User: The surface this minibinder covers is a patch of strands and loops on a PASTA domain-containing protein from Eubacteriales.

Target: MVNMPNVLGMRLEDALAECRAQGVEPEIVMTLPPKGREQGTIRVIRAKEGVLTVSRFEDELSPVVQ

Starting binder: MKIIFNLNFLNDDDGSIYVIVYSENGVQVKRIDMTAGELIEELKKYDPDSEVEFTDKETGLDYALVDAWEHKEGKDTVLYAEARLIVKKQ

A model of the two together, with the target as the first chain:
Amino acid sequence: MVNMPNVLGMRLEDALAECRAQGVEPEIVMTLPPKGREQGTIRVIRAKEGVLTVSRFEDELSPVVQ
Amino acid sequence: MKIIFNLNFLNDDDGSIYVIVYSENGVQVKRIDMTAGELIEELKKYDPDSEVEFTDKETGLDYALVDAWEHKEGKDTVLYAEARLIVKKQ
């Protein structure tokens, strides 16, 4: 069992630095919505069992106007 | 019609429904306090043209469901939902 630091929402490079500081070398897996995403920052959305699941997110908030 | 689900902290439970919330402070990952089967049965009760929204009880902010996809991660099949802040036009 691998104890992972809480890195949810972090940029991937920051998350890796935190994991390595605690002696953890995680596997990285990327998932994207079906349309994909060509721009933005890679961030962590799940951290479990030595694996970081990451996706790409826009750098600027695009709210829905109602 | 709007169908509203409450968002909770992602805790130690091995949940399969993760909600990715876009906010001014970046990206957060939260969950719906339901199994996938429970969500399916709940959604069947309503008009299929209904919009799905989320409320974050911690902040009181509302979010629109804008995308959803699944990903197989080891033994788990995880549903990811992307949610974006709703602002009201006056």
């Amino acid at each position: 069992m691998v104890n992972m630091p809480n890195v949810l929402g972090m940029r991937l490079e920051d998350a890796l630095a935190e994991c390595r500081a605690q002696g953890v070398e995680p596997e990285i897996v990327m998932t994207l919505p079906p349309k994909g995403r060509e721009q933005g920052t890679i961030r962590v959305i799940r951290a479990k069992e030595g694996v970081l699941t990451v996706s790409r997110f826009e750098d600027e908030l695009s709210p829905v106007v109602q | 019609m709007k169908i509203i689900f409450n968002l909770n902290f992602l805790n130690d439970d091995d949940g399969s429904i993760y909600v990715i919330v876009y906010s001014e402070n970046g990206v957060q990952v939260k969950r719906i306090d339901m199994t996938a089967g429970e969500l399916i049965e709940e959604l069947k009760k309503y008009d299929p043209d209904s919009e799905v929204e989320f409320t974050d009880k911690e902040t009181g902010l509302d979010y629109a469901l804008v995308d959803a996809w699944e990903h197989k991660e080891g033994k788990d099949t995880v549903l990811y939902a992307e949610a974006r802040l709703i602002v009201k036009k006056q």

What does that patch offer?

Advisor: It mixes the target's hydrophobic Ile45 and Phe57 with charged Arg37 and Arg46, and its tail, Val64 to Gln66, pairs with the binder's last strand. Every structure and outcome here is a prediction, with no measured affinity behind it.

User: The first step makes Glu24Lys, Lys30Phe and Tyr80Phe in the binder. How is this variant predicted to bind compared with the start?

Advisor: More tightly, by prediction, making it the best design so far. In strand 6, Tyr80 rests on the target's Ile45, while Phe80 also reaches Thr31, Arg46 and Thr53. Shedding the hydroxyl may let the ring settle better. Lys24 and Phe30 make no lasting contact, but the mutations arrive together, so none can claim the credit.

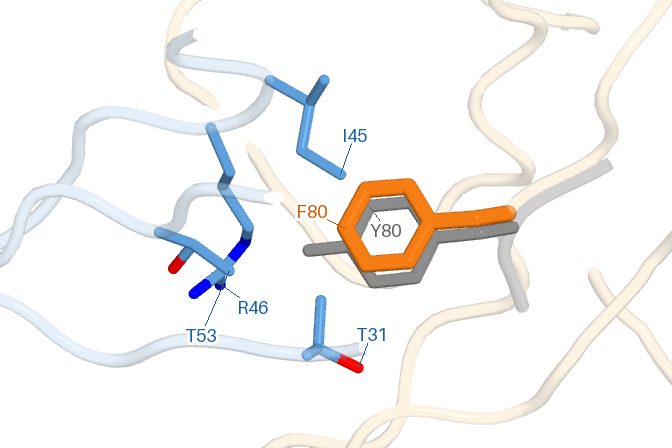
Tyr80Phe near the target's Thr31, Ile45, Arg46 and Thr53, with the old side chain gray, the new one orange and target residues blue. Throughout, dashed lines are the polar contacts of just the one model drawn; the text follows the consensus of the predictions, so the two can differ.

User: How would predicted binding shift if that design took on Ile20Leu and Tyr22Arg?

Advisor: It would probably strengthen, so both carry forward. In strand 2, Leu20 keeps isoleucine's contacts with the target's Ile45 and Phe57. Arg22 gives up tyrosine's hydrogen bond to Arg37 but bonds to the backbone of both Glu58 and Asp59. This acidic loop plausibly suits arginine, despite the target's Arg43 nearby.

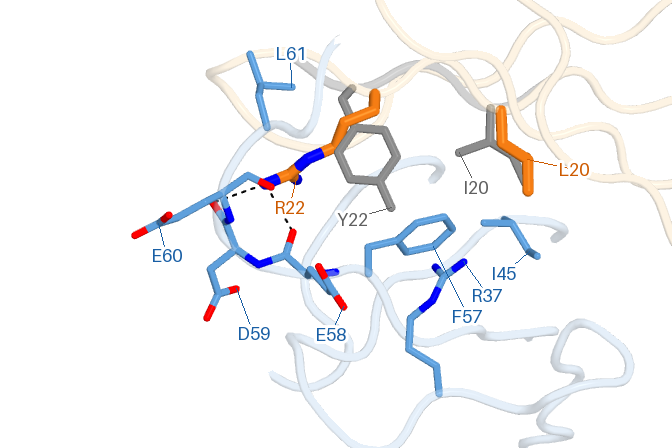
Tyr22Arg and Ile20Leu with the target's Arg37, Ile45 and Phe57 to Leu61.

User: What affinity change is expected from Arg22Asn, Asp67Met and His71Ser?

Advisor: A decrease is predicted. The shorter, neutral Asn22 still bonds to the target's Glu58 backbone but loses Asp59, and Ser71 touches Thr31 without reaching Thr53 as histidine does. Met67's new contact with Pro33 apparently cannot compensate.

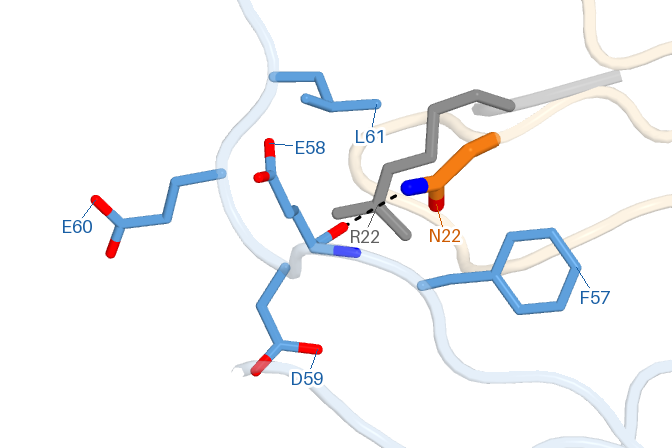
Arg22Asn beside the target's Phe57 to Leu61.

User: Relative to the best design so far, would Tyr18Asp and Lys89Trp be expected to raise or lower binding?

Advisor: They are predicted to lower it sharply. In strand 2, Tyr18 lies against the target's Arg46 and hydrogen-bonds to it. Asp18 substitutes a salt bridge, but the binder's Asp76 loses its own bridge to that arginine. Near the binder's end, Trp89 keeps the backbone bond to Gln66 but loses lysine's contact with Val65.

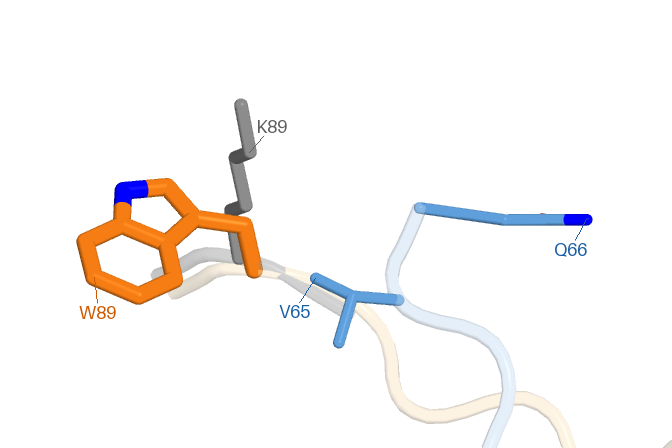
Lys89Trp beside the target's Val65 and Gln66.

User: How does a variant with Arg22Lys, Val27Ser and Trp69Ile compare?

Advisor: It is predicted to bind far more weakly, and its position on the target cannot be modelled reliably. In the best design so far, Trp69 covers the target's Thr31, Leu32 and Pro33, and Val27 sits against Arg43 and Phe57. Smaller side chains could strip away that packing, though this is only inference.

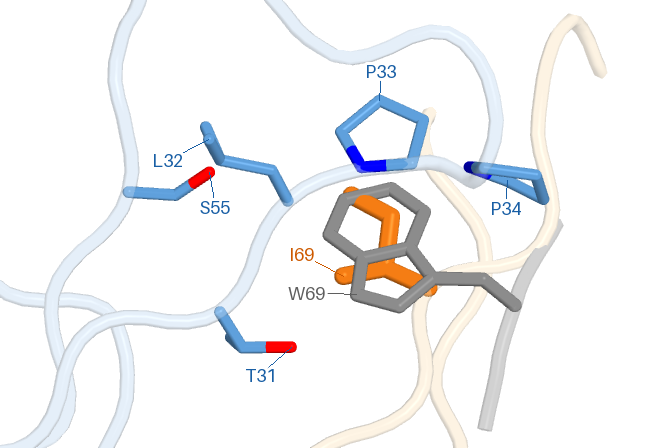
Trp69Ile, laid onto the earlier design's pose, near the target's Thr31 to Pro34 and Ser55.

User: How would modelled binding shift with Leu20Pro and Glu73Gln?

Advisor: It would likely weaken. Gln73, in strand 5, retains glutamate's contacts with the target's Val51 and Thr53, but has no charge to pair with Arg46. Pro20 still touches Ile45 and Phe57, though proline lacks a backbone NH and may strain its strand.

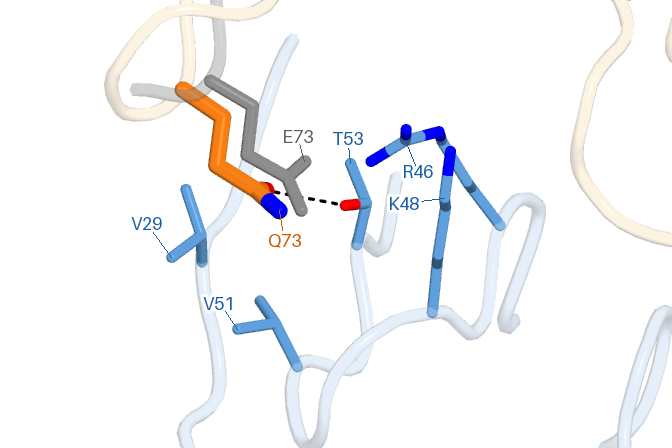
Glu73Gln among the target's Arg46, Val51 and Thr53.

User: What is the expected affinity change for Arg31Ile, Ala81Leu and Leu85Trp?

Advisor: An increase is predicted, and this becomes the best design so far. Leu85 offers only backbone pairing with the target's Val64; Trp85 keeps that and spreads its broad ring over Leu61, Ser62 and Pro63. The binder's Lys24 also gains a salt bridge and backbone bond with Glu60. Ile31 loses arginine's contact with Leu8, and Leu81 stays off the target. Tryptophan is a plausible contributor, but is not tested alone.

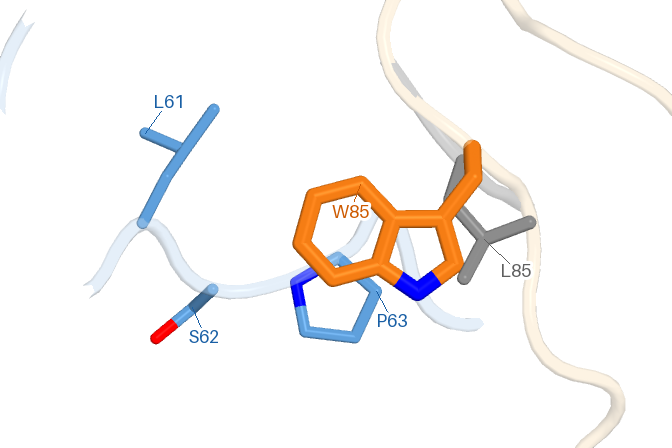
Leu85Trp against the target's Leu61, Ser62 and Pro63.

User: Would Tyr18Asp with Trp85Val be expected to raise or lower binding?

Advisor: Lower it greatly, the prediction says. Asp18 now hardly reaches the target's Arg46. Val85 keeps the backbone pairing and Pro63, but leaves Leu61 and Ser62. The binder's Lys24 also lets go of Glu60. Losing both aromatic surfaces may explain the drop.

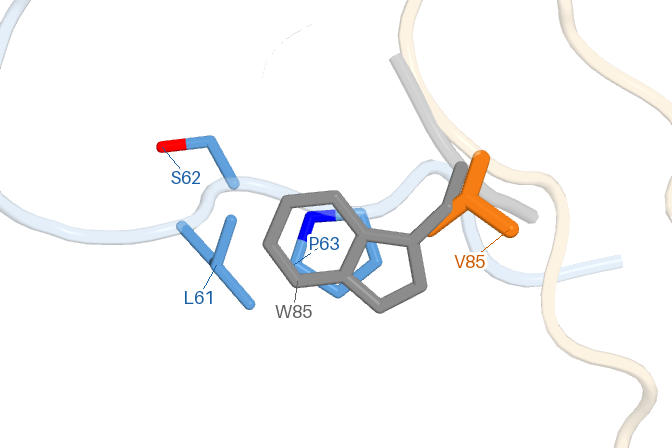
Trp85Val beside the target's Leu61, Ser62 and Pro63.

User: How does the Ala64Tyr, Val66Arg and Lys89Arg variant compare with the best design so far?

Advisor: Its predicted binding is much weaker. In strand 5, Ala64 nestles against the target's Val64, whereas Tyr64 finds no stable contact, perhaps for lack of room. Arg66 brings positive charge near the target's Arg37. Arg89 preserves lysine's contacts, so it seems a less likely cause.

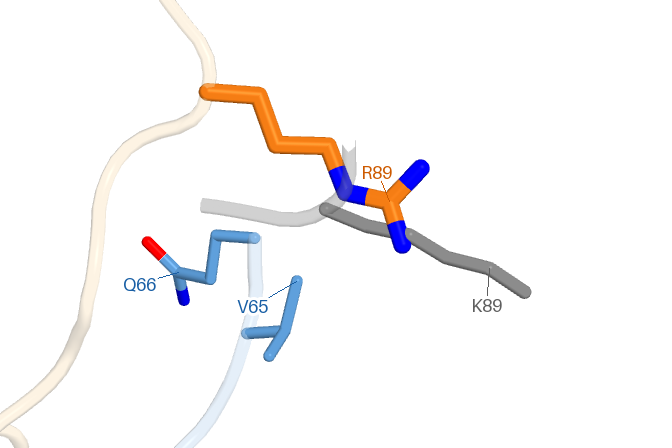
Lys89Arg by the target's Val65 and Gln66, with the old binder laid onto the new pose.

User: How would Tyr18His and Val78Ala shift predicted binding?

Advisor: It would probably weaken. Both positions flank the target's Arg46. His18 still leans on it but lacks tyrosine's hydrogen bond, and Ala78 is almost out of reach. The binder's Lys24 again loses Glu60, but that happens with many unrelated mutations, so the contact may simply be fragile.

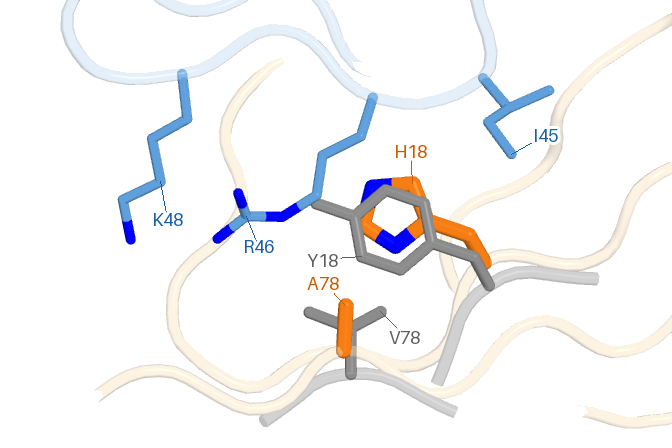
Tyr18His and Val78Ala around the target's Ile45, Arg46 and Lys48.

User: What affinity change is expected with Tyr18Arg and Lys24Gly?

Advisor: A large decrease is expected. Arg18 bonds to the target's Ile45 backbone but places like charge beside Arg46. Gly24 loses lysine's links to Glu60 and Leu61, and the binder's neighboring Asn25 also leaves Glu60. Repulsion and a looser binder loop could both contribute.

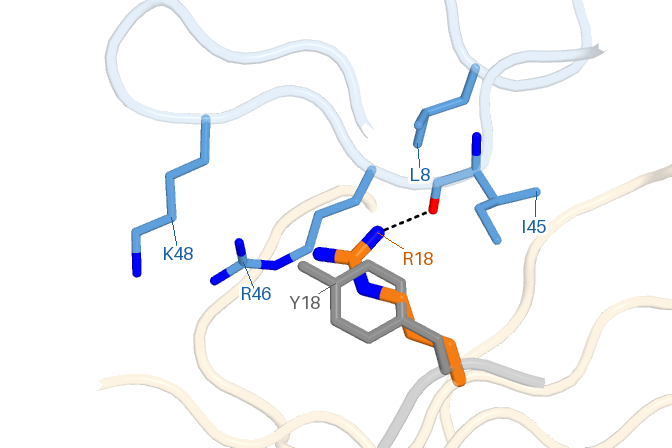
Tyr18Arg near the target's Ile45, Arg46 and Lys48.

User: Are Lys2Tyr, Asp13Glu and Asn25Arg predicted to raise or lower binding?

Advisor: They are expected to lower it. Asn25, in a loop, hydrogen-bonds to the target's Glu60 and Arg43; Arg25 merely grazes Arg43, so an attractive charge seems no substitute for fit. Tyr2 loses lysine's hydrogen bond to Gln66, while Glu13 keeps the backbone bond to Lys48.

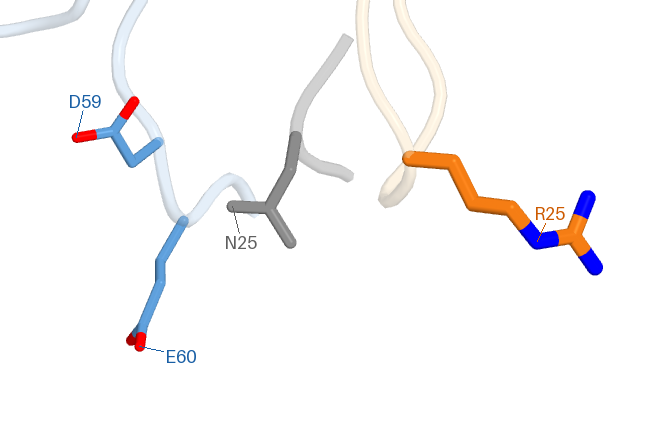
Asn25Arg near the target's Asp59 and Glu60.

User: How is the variant with Glu51Arg, Glu53Lys and Ile86Leu expected to bind by comparison?

Advisor: Much more weakly, by prediction. All of these positions lie near the target's Gln66. Lys53 loses glutamate's hydrogen bond to it, Arg51 makes no lasting contact, and Leu86 rests on Val64 instead of Gln66. The binder's Lys2 loses its bond too, suggesting that the charge reversals unsettle the arrangement around this tail.

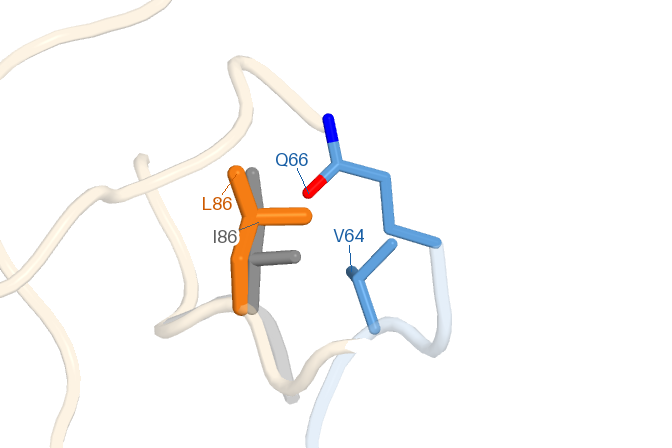
Ile86Leu beside the target's Val64 and Gln66.

User: How would computed binding shift with Asp13Glu, Ala64Gly and Asp76Trp?

Advisor: It would likely weaken. In strand 6, Trp76 removes aspartate's like-charge encounter with the target's Glu49, but sacrifices the Arg46 salt bridge and gains little packing. Gly64 has no methyl group to touch the target's Val64, and Glu13 only brushes Lys48.

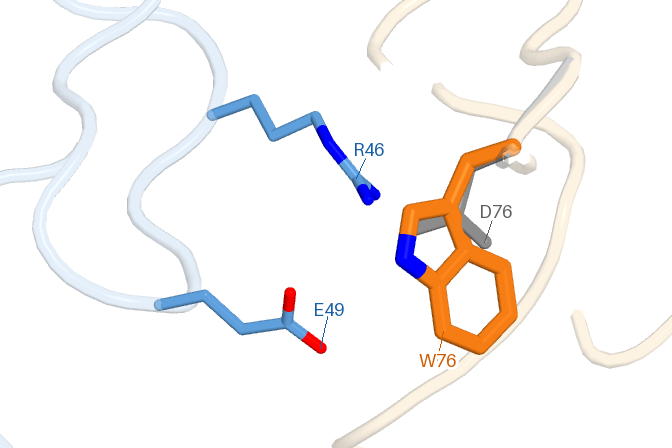
Asp76Trp near the target's Arg46 and Glu49.

User: What is the expected affinity change for Arg22His, Asn25Lys and Lys89Ser?

Advisor: A steep decrease is predicted. His22 stays against the target's Phe57 and Leu61 but loses the bond to Glu58's backbone. Lys25, like arginine earlier, fails to reproduce asparagine's bonds to Glu60. Ser89 adds a bond to Gln66's backbone yet gives up Val65.

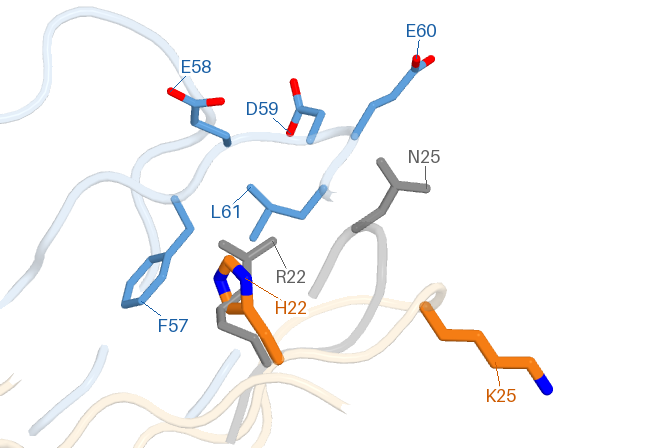
Arg22His and Asn25Lys along the target's Phe57 to Leu61.

User: Would Glu82Met, Arg84Thr and Lys89Thr be expected to raise or lower binding?

Advisor: Lower it, according to the prediction. In strand 6, Met82 trades a salt bridge with the target's Arg37 for contact with Phe57, which the binder's Leu20 loses. Thr84 keeps arginine's packing but not its bond to Ser62's backbone, and Thr89 leaves Val65.

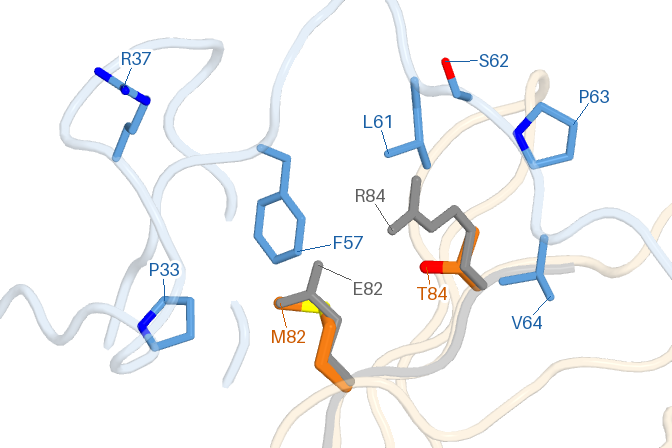
Arg84Thr and Glu82Met with the target's Arg37, Phe57 and Leu61 to Val64.

User: How does the Glu73Asp, Phe80Asn and Ile86Val variant compare?

Advisor: It is predicted to bind far more weakly. Asp73 keeps the salt bridge with the target's Arg46 but, being shorter, misses Val51 and Thr53. The small, polar Asn80 loses the ring's contact with Thr31 and scarcely meets Ile45. Val86 still touches Gln66, so it looks the mildest mutation.

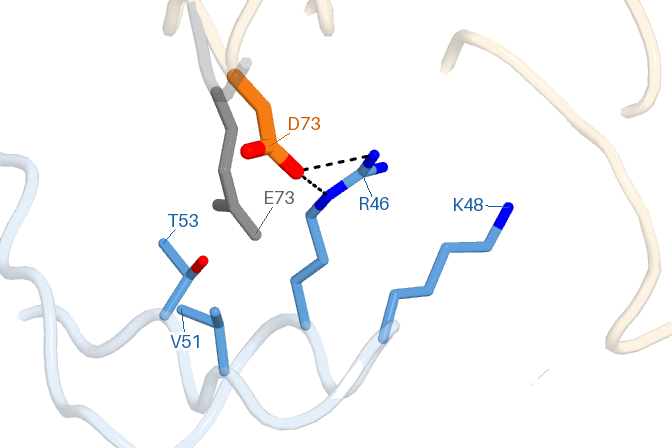
Glu73Asp among the target's Arg46, Val51 and Thr53.

User: How would predicted binding shift with Tyr18His, Val66Leu and Arg84Val?

Advisor: It would probably weaken. His18 bonds to the target's Ile45 backbone instead of Arg46. Val84 retains Leu61 and Val64 but loses Pro63 and the Ser62 bond, suggesting that arginine's reach helps. Leu66 makes no lasting contact.

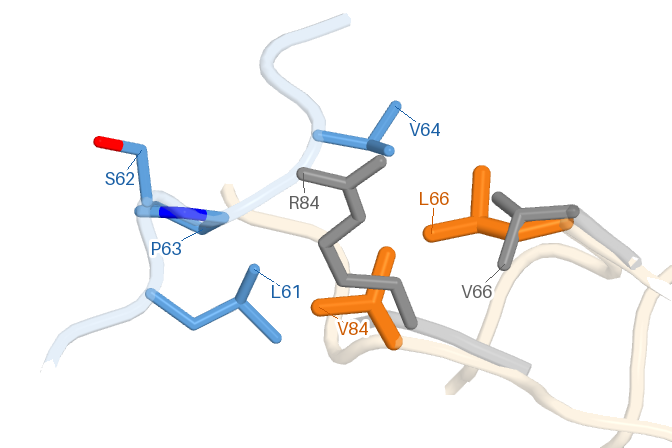
Arg84Val and Val66Leu near the target's Leu61 to Val64.

User: Which design is best overall?

Advisor: The design from step seven, predicted to bind far better than the start, with a confidently modelled interface. It carries Ile20Leu, Tyr22Arg, Glu24Lys, Lys30Phe, Arg31Ile, Tyr80Phe, Ala81Leu and Leu85Trp.

Final binder: MKIIFNLNFLNDDDGSIYVLVRSKNGVQVFIIDMTAGELIEELKKYDPDSEVEFTDKETGLDYALVDAWEHKEGKDTVLFLEARWIVKKQ

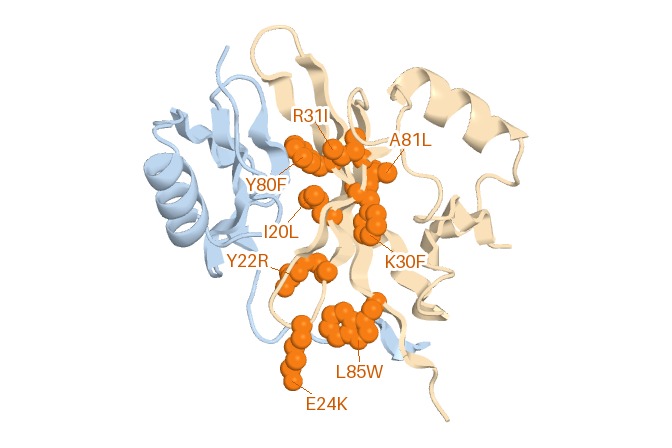
The final complex, with the target pale blue, the binder pale orange and side chains that differ from the start as orange spheres.

User: What does this target want from a binder?

Advisor: No mutation appears alone, so each preference is an inference. The predictions favor surrounding the target's Arg46 with the binder's Tyr18, Val78 and acidic Glu73 and Asp76, and pairing its Arg37 with Glu82. They favor hydrophobic cover from the binder's Leu20, Val27 and Phe80 around the target's Ile45 and Phe57, Trp69 over Thr31 to Pro33, and Trp85 over Leu61 to Pro63.

The target's acidic loop appears to suit the binder's Arg22, Lys24 and compact, polar Asn25. Its tail favors backbone pairing, supported by the binder's small Ala64, long Arg84 and Lys89, and hydrogen bonds from Lys2 and Glu53.

The predictions discourage replacing the binder's Tyr18, shrinking its contacting aromatics, putting proline in strand 2, reversing the charges near the target's Gln66, and adding positive charge beside its Arg37 or Arg46.